Antibody substitutions against an EthD domain-containing protein

The starting design is an antibody Fv directed at an EthD domain-containing protein from Actinomycetes. All structures and outcomes here are computed, so experiments might show something different.

Target sequence: MTVSYFALYQTPDDPADFEEKYFGTHVPLVEKTPGLVENRVHRVIRQFVGKPAYHLIAELVFTSPEAMKAAFASPEWAASGENLQQWGGMELVTMFSAEPHGPGPTPG

Starting design: VH: EVQLVQSGAEVKKPGASVKVSCKASGYTSFLLAYHWVRQAPGQGLEWIGYIISVRGETTYRRKFQGRVTMTADTSTSTVYMELSSLRSEDTAVYYCARNPLFNPDGESTYWGQGTLVTVSS VL: DVQVTQSPSSLSASVGDRVTITCRSSQSISSSFYGNRLSWYLHKPGKAPQLLIYEVSKRASGVPDRFSGSGSGTDFTLTISSLQPEDFATYYCQQDHNFPWTFGQGTKVEIK

Predicted starting complex, target first:
Amino acid sequence: MTVSYFALYQTPDDPADFEEKYFGTHVPLVEKTPGLVENRVHRVIRQFVGKPAYHLIAELVFTSPEAMKAAFASPEWAASGENLQQWGGMELVTMFSAEPHGPGPTPG
Amino acid sequence: EVQLVQSGAEVKKPGASVKVSCKASGYTSFLLAYHWVRQAPGQGLEWIGYIISVRGETTYRRKFQGRVTMTADTSTSTVYMELSSLRSEDTAVYYCARNPLFNPDGESTYWGQGTLVTVSS
Amino acid sequence: DVQVTQSPSSLSASVGDRVTITCRSSQSISSSFYGNRLSWYLHKPGKAPQLLIYEVSKRASGVPDRFSGSGSGTDFTLTISSLQPEDFATYYCQQDHNFPWTFGQGTKVEIK
Repeated sequence: MTVSYFALYQTPDDPADFEEKYFGTHVPLVEKTPGLVENRVHRVIRQFVGKPAYHLIAELVFTSPEAMKAAFASPEWAASGENLQQWGGMELVTMFSAEPHGPGPTPG
Repeated sequence: EVQLVQSGAEVKKPGASVKVSCKASGYTSFLLAYHWVRQAPGQGLEWIGYIISVRGETTYRRKFQGRVTMTADTSTSTVYMELSSLRSEDTAVYYCARNPLFNPDGESTYWGQGTLVTVSS
Repeated sequence: DVQVTQSPSSLSASVGDRVTITCRSSQSISSSFYGNRLSWYLHKPGKAPQLLIYEVSKRASGVPDRFSGSGSGTDFTLTISSLQPEDFATYYCQQDHNFPWTFGQGTKVEIK
């Protein structure tokens, strides 16, 4: 069963500078993460309701909880986090892990 | 090897505040949670809250909301817990404990030696 | 919040006795990512809490084989197969499935 890590980035003061650092420096480090199956990055088109305002959403897909745990323990993961701190992305991010909702009891 | 060293014992009067420090040495990570736990005489362990040092982000147990403030100084690897409006019931040994946010297995949790805070008239 | 409740609150035992302490959580603490997030600590006056068992049944480094943990869902047990003089202490279960951390009320194991 796949599991995902999500990073939601609030709207930065300077979106062009944010994207230069995010795509130019952060994403290449993230893509070195062991066990990473897919890096899905979404630019928010329109936020209909809710706060805070978000600019960008990343989903990192792993094949299993064990793969994700191993990734989180890796030096590659640590390097990506240090990069995020270096340019201020850490101040904007909300992070969580989630699993897809599998089929529950069939309703009928 | 990780070591958490806390500040020394404090004696305070009711209504005062106390600020306890917890300094880490050794291995570090970019997302560490520092928890504060206390034990009053004859009582069990009571969690107060935590701070994520790199973010300064805090979560306090509801009982302490409004009386506790946690802060971090990442340049010195030190976190602080301040408890205000002290009462005699706040007399306790206060512990800090640290674990990594992403891989918080129990064996990755390190404890400080404890700080006795005595609140008396 | 997830509450954990220990039983008994105290017990008297002799060296060599088998001791069993139970812990019940107010809701399931099972997670596909973290597993069952239940730990057992030993605590003596003047010392920091000492981890004995984590993730229900995993013995921490240096902890003797006489300590074992079991359980799942909401019901968990710490067993000391043959009590030793150094085992007279207060024992706490603790969950960290969700924040805040919550501790059981404690079980004081006293010499008979």

Numbering runs sequentially along each chain. The Fv sits across target helices and strands, with heavy-chain Phe102 nestled among target Tyr5, Phe72, Trp77 and Met95. Heavy-chain Arg55 hydrogen-bonds to the target backbone at Met90 and Val93, while heavy-chain Phe30 and light-chain Phe33 lie against helices. Each design is compared with the parent sequence, meaning the best so far.

1. What happens with heavy-chain F102H plus light-chain S32D and Y34N? Prediction: the design binds far more weakly. It cannot be placed reliably, so its contacts are unknown. Polar histidine may suit the hydrophobic pocket poorly, and aspartate may repel target Glu99, which light-chain Ser32 hydrogen-bonds. Light-chain Tyr34 has no stable contact to lose.

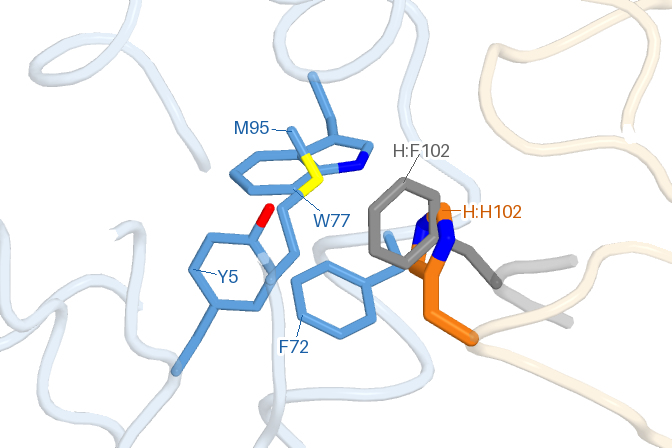
Heavy-chain F102H beside target Tyr5, Phe72, Trp77 and Met95, with the old side chain gray, the new one orange and target residues blue. These views use one predicted model apiece and draw its polar contacts as dashes; the discussion ignores those that don't recur across predictions.

2. How do heavy-chain R55I and light-chain F33Q fare? Prediction: the pair is severely damaging, and the modelled placement is uncertain. Isoleucine cannot reproduce arginine's hydrogen bonds to the target backbone, and glutamine offers target Pro65, Met68 and Lys69 less nonpolar surface than phenylalanine. Either loss could matter.

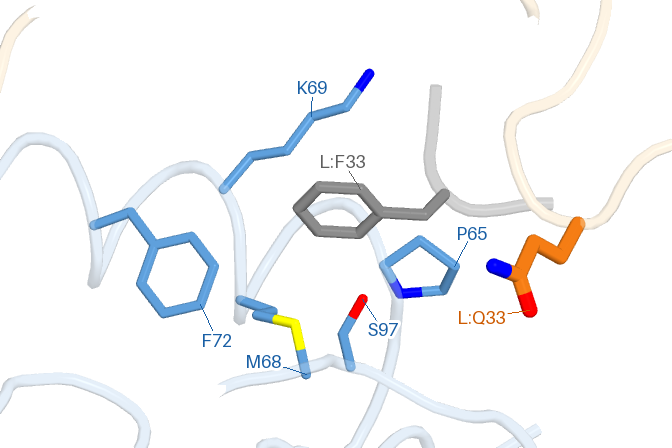
Light-chain F33Q, overlaid on the parent's pose, near target Pro65, Met68 and Lys69.

3. What follows from heavy-chain F30N and light-chain S32R? Prediction: they are tolerated, with little change, and the parent sequence stays. Asparagine gives up the ring's packing against target Trp77, Ala78, Gly81 and Met90, only grazing Gln85. Arginine replaces the hydrogen bond to target Glu99 with a salt bridge, which may offset that loss.

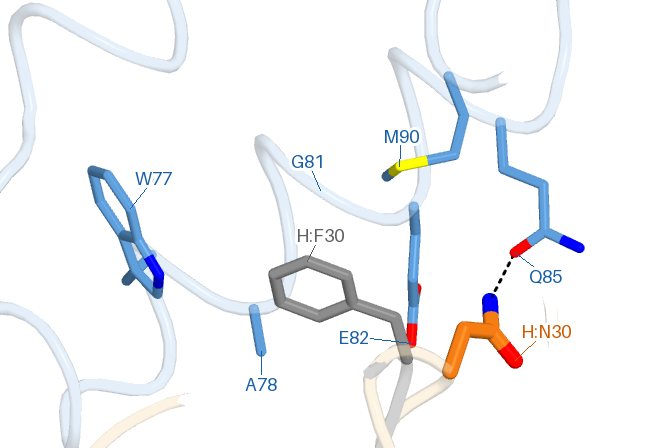
Heavy-chain F30N with target Trp77, Ala78, Gly81, Gln85 and Met90.

4. What about heavy-chain V54Q and F102I? Prediction: this is expected to be a much weaker binder. No dependable arrangement emerges. Branched isoleucine may fit the aromatic pocket less well than a flat ring, while glutamine puts a longer, polar group where valine meets target Gln85.

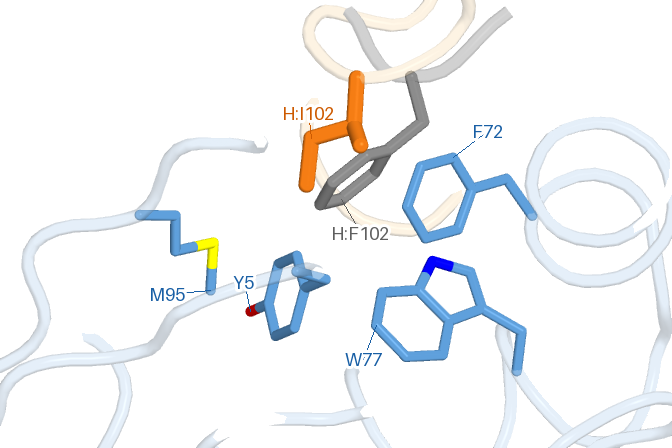
Heavy-chain F102I among target Tyr5, Phe72, Trp77 and Met95.

5. How do heavy-chain F102Y and light-chain S32E affect binding? Prediction: it weakens. The Fv shifts, tyrosine keeps only target Phe72 among the pocket contacts, and heavy-chain Pro104 meets target Lys69. Glutamate places a negative charge beside target Glu99, where serine offers a hydrogen bond. Repulsion and a poorly accommodated tyrosine hydroxyl are both plausible causes.

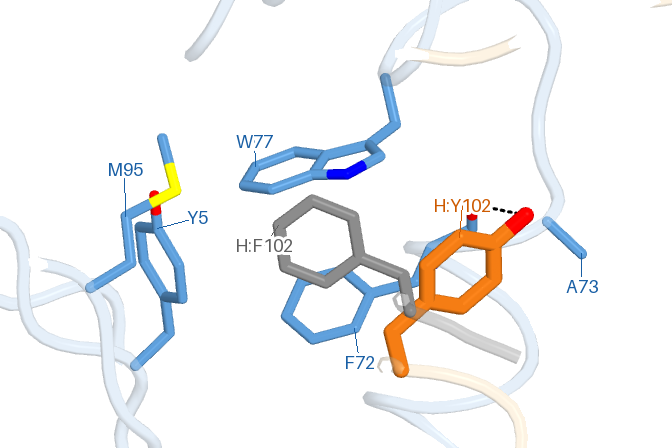
Heavy-chain F102Y with target Tyr5, Phe72, Trp77 and Met95.

6. What comes of heavy-chain L31I and light-chain H97Y? Prediction: the design binds more tightly and becomes the parent sequence. Isoleucine keeps target Met90 but leaves Met95, and neither residue at light-chain 97 makes a lasting contact. Heavy-chain Tyr27 gains a hydrogen bond to target Glu82, and heavy-chain Ser29 settles against target Ala78 and Glu82. Meanwhile, heavy-chain Phe30 loses target Gly81 and Met90, and light-chain Ser32 releases target Glu99. Isoleucine's branching may reseat the loop, but neither substitution can be credited alone.

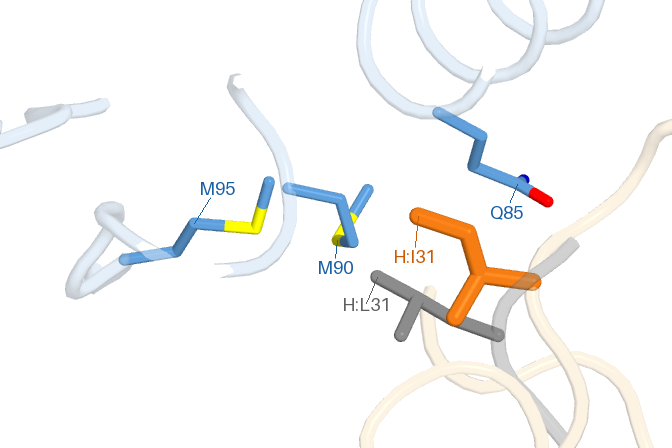
Heavy-chain L31I near target Gln85, Met90 and Met95.

7. What if heavy-chain I31L accompanies light-chain F33Y? Prediction: the combination is damaging. Leucine regains target Met95 and heavy-chain Phe30 recovers its packing, but heavy-chain Tyr27 and Ser29 lose their new contacts, suggesting that heavy-chain position 31 steers this loop. Light-chain Tyr33 keeps target Pro65 and Met68 while trading Phe72 for Val3, which may also cost something.

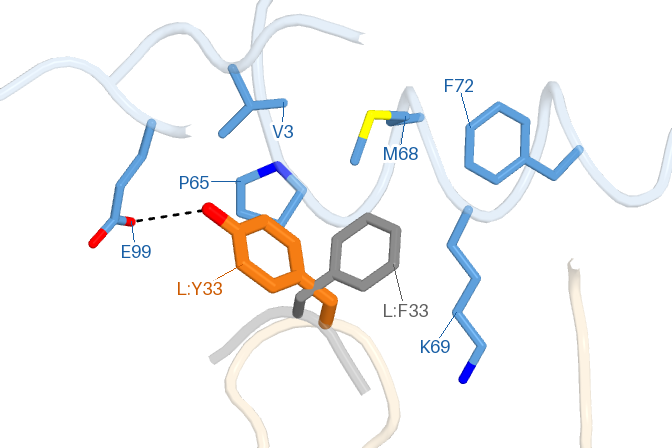
Light-chain F33Y with target Val3, Pro65, Met68 and Phe72.

8. What do heavy-chain P100A, L101I and D105N do? Prediction: a weaker binder is expected. None of these positions consistently touches the target, before or after, so an indirect effect on loop shape seems likely. Heavy-chain Ile31 gains target Met95, but heavy-chain Tyr27, Ser29 and Phe30 lose target Glu82, Ala78 and Ala73, respectively.

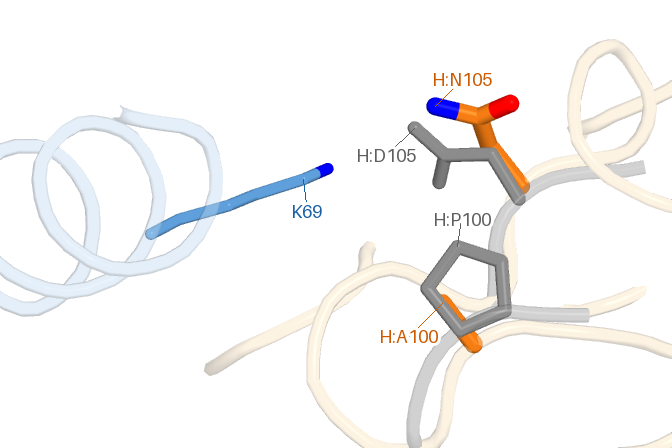
Heavy-chain D105N and P100A with target Lys69.

9. How does the design respond to heavy-chain S29Y and light-chain F33L? Prediction: the pair is advantageous, and both are carried forward. Leucine retains target Pro65, Met68 and Phe72 and adds Lys69, which light-chain Tyr34 now also meets. Heavy-chain Tyr29 merely brushes target Ala78, giving up serine's packing there and at Glu82, and heavy-chain Tyr27 loses its hydrogen bond. A closer light-chain fit may outweigh these losses.

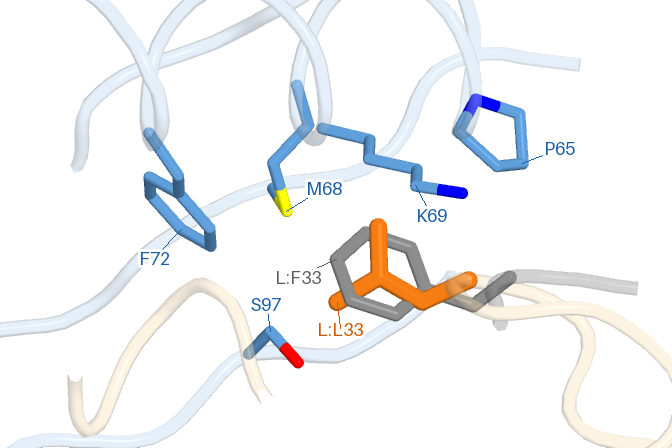
Light-chain F33L beside target Pro65, Met68, Lys69 and Phe72.

10. What results from heavy-chain Y29S and D105S? Prediction: binding is about the same, so the parent sequence stands. Heavy-chain Ser29 again lies against target Ala78 and Glu82, and heavy-chain Tyr27 recovers its hydrogen bond. Heavy-chain position 105 loses a faint contact with target Lys69, and heavy-chain Arg55 stops packing against target Met90. This hints, without isolating it, that light-chain Leu33 matters more in design 9.

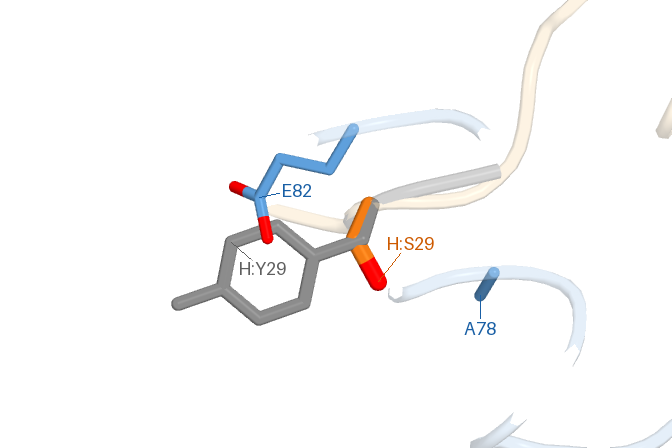
Heavy-chain Y29S with target Ala78 and Glu82.

11. What happens with heavy-chain Y27W and R55K? Prediction: binding is far weaker. Lysine preserves the hydrogen bonds to the backbone of target Met90 and Val93, along with the Met90 packing. Tryptophan, like tyrosine, makes no stable contact, and heavy-chain Ile31 gains target Met95. The contacts do not explain the drop.

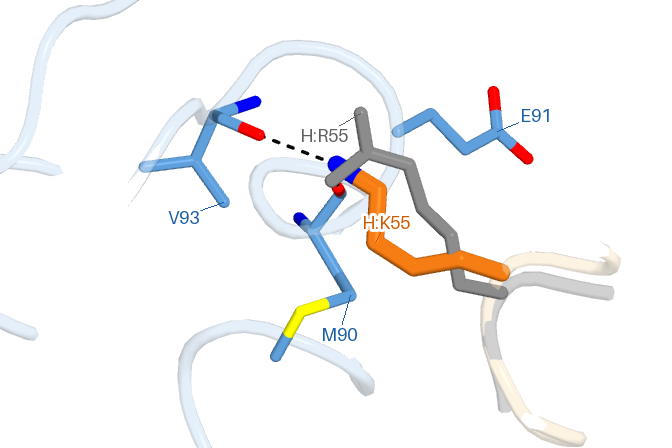
Heavy-chain R55K near target Met90, Glu91 and Val93.

12. How do heavy-chain F30L and V54H fare? Prediction: together they are highly damaging. Leucine only skims target Ala78 and Gln85, whereas phenylalanine rests against Ala78. Histidine loses valine's contact with target Met90, although it and the heavy-chain Tyr29 backbone both hydrogen-bond to target Gln85. These polar gains may not repay the lost nonpolar packing.

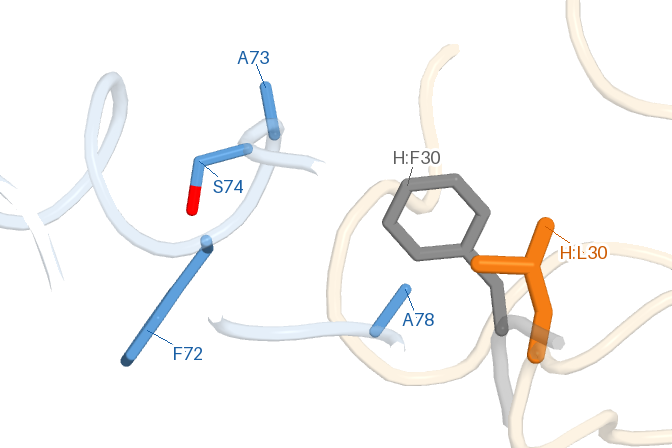
Heavy-chain F30L with target Phe72, Ala73 and Ala78.

13. What about heavy-chain Y27L and Y29F? Prediction: the design is expected to be a weaker binder. Heavy-chain position 27 still lacks a lasting contact, and phenylalanine grazes target Ala78 just as tyrosine does. The contacts leave this result unexplained.

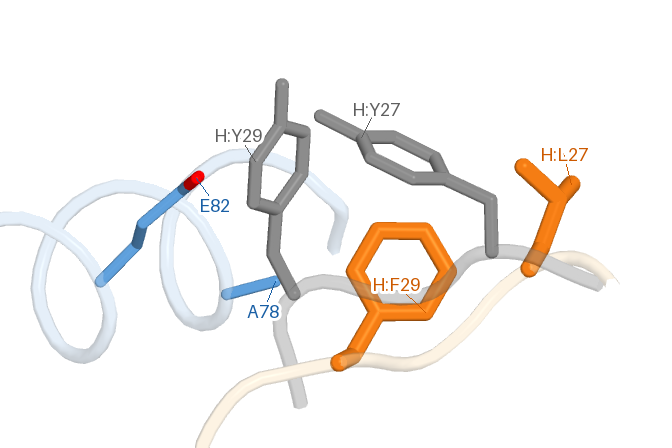
Heavy-chain Y29F and Y27L with target Ala78 and Glu82.

14. What follows from heavy-chain F102R and N103L? Prediction: the design binds much more weakly. Its position on the target is unresolved. Burying arginine's charge in phenylalanine's hydrophobic pocket is a plausible cause, while the replaced asparagine has only a marginal contact with target Ala73 to lose.

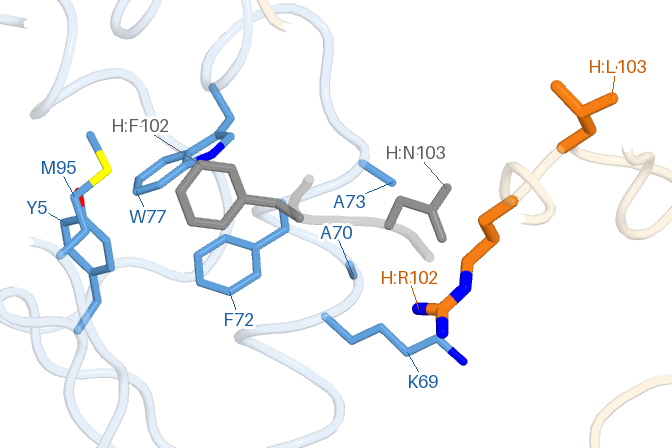
Heavy-chain F102R and N103L, overlaid on the parent's pose, near target Tyr5, Phe72, Ala73, Trp77 and Met95.

15. What do heavy-chain Y27P and F102L do alongside light-chain E55I? Prediction: a far weaker binder results. Leucine reaches target Phe72 and Trp77 but misses Tyr5 and Met95, and isoleucine removes a salt bridge to target Lys69, which light-chain Leu33 also leaves. Heavy-chain Phe30 and Ile31 gain target Met95, the former losing target Ala78. Proline, like tyrosine, makes no stable contact. An underfilled pocket and the lost charge pair probably both contribute.

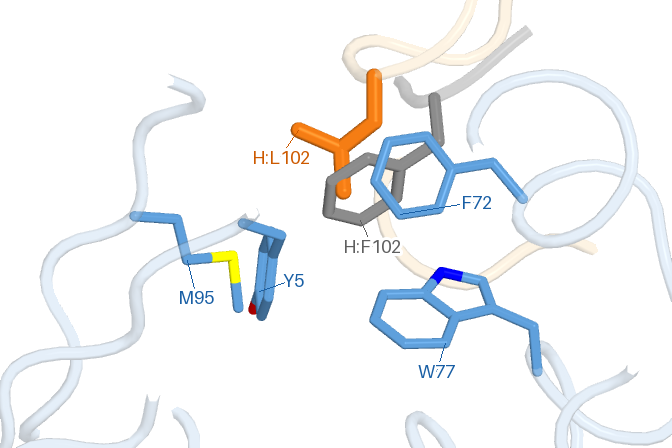
Heavy-chain F102L among target Tyr5, Phe72, Trp77 and Met95.

16. How do heavy-chain F30L and F102M affect binding? Prediction: they are strongly damaging. Methionine touches the same pocket residues as phenylalanine, though perhaps without the snug fit of a rigid ring. Leucine exchanges packing at target Ala78 for a glancing contact with Phe72, and heavy-chain Ile31 gains target Met95. Either substitution could be responsible.

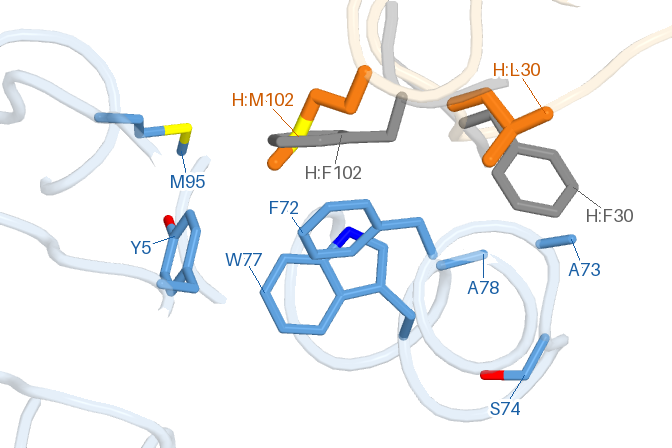
Heavy-chain F102M and F30L with target Tyr5, Phe72, Trp77, Ala78 and Met95.

17. What comes of heavy-chain N99S and N103L with light-chain S31N? Prediction: this is expected to be a stronger binder, and all three are kept. Leucine lies against target Phe72 and Ala73, where asparagine only brushes Ala73. The other two positions make no consistent contact before or after. Heavy-chain Tyr29 gains a hydrogen bond to the backbone of target Phe72, and light-chain Ser32 regains one to target Glu99. Extra nonpolar cover beside the pocket may help, though its effect is not isolated.

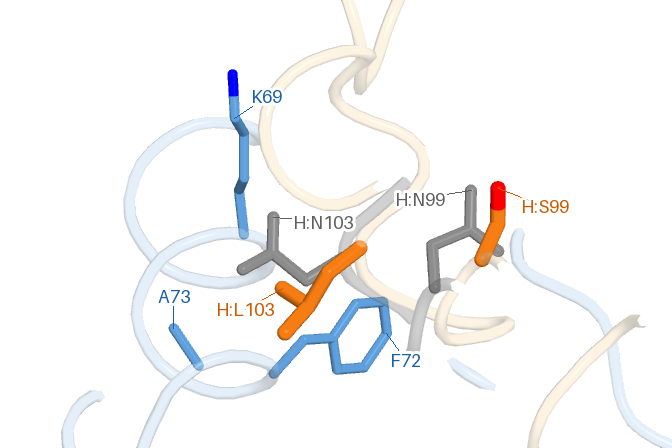
Heavy-chain N103L and N99S near target Lys69, Phe72 and Ala73.

Design 17 is the best overall and is predicted to bind far more tightly than the start, with a confidently modelled interface. It carries heavy-chain S29Y, L31I, N99S and N103L, and light-chain S31N, F33L and H97Y.

Final design: VH: EVQLVQSGAEVKKPGASVKVSCKASGYTYFILAYHWVRQAPGQGLEWIGYIISVRGETTYRRKFQGRVTMTADTSTSTVYMELSSLRSEDTAVYYCARSPLFLPDGESTYWGQGTLVTVSS VL: DVQVTQSPSSLSASVGDRVTITCRSSQSISNSLYGNRLSWYLHKPGKAPQLLIYEVSKRASGVPDRFSGSGSGTDFTLTISSLQPEDFATYYCQQDYNFPWTFGQGTKVEIK

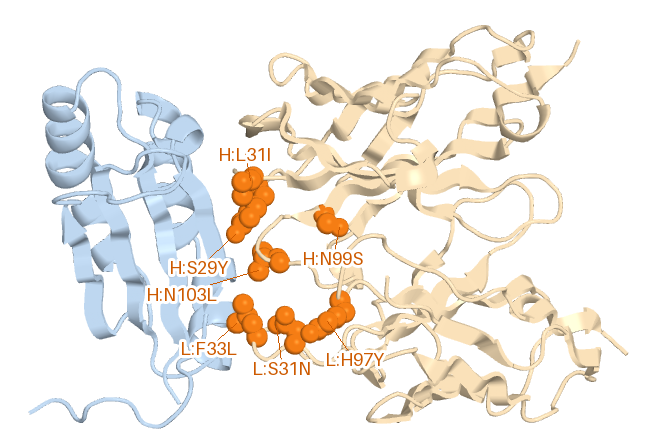
The whole final complex, with the target pale blue, the binder pale orange and side chains that differ from the start as orange spheres.

What does this target want from a binder? Because substitutions come in groups, each preference is an inference. The predictions favor phenylalanine at heavy-chain 102, filling the pocket of target Tyr5, Phe72, Trp77 and Met95, with nonpolar heavy-chain Leu103 alongside. They also favor heavy-chain Arg55 for backbone hydrogen bonds, compact heavy-chain Val54 against target Gln85 and Met90, and branched heavy-chain Ile31. Heavy-chain Phe30 supplies helix packing, although asparagine is tolerated there in one combination. On the light chain, they favor Leu33 against target Pro65 and Met68, acidic Glu55 opposite target Lys69, and a hydrogen-bond donor at position 32 facing target Glu99.

The predictions argue against replacing heavy-chain Phe102 or Arg55, even with similar side chains, or heavy-chain Tyr27, despite its intermittent contact. They also disfavor designs with leucine at heavy-chain 30, a polar group at light-chain 33 or an acid at light-chain 32.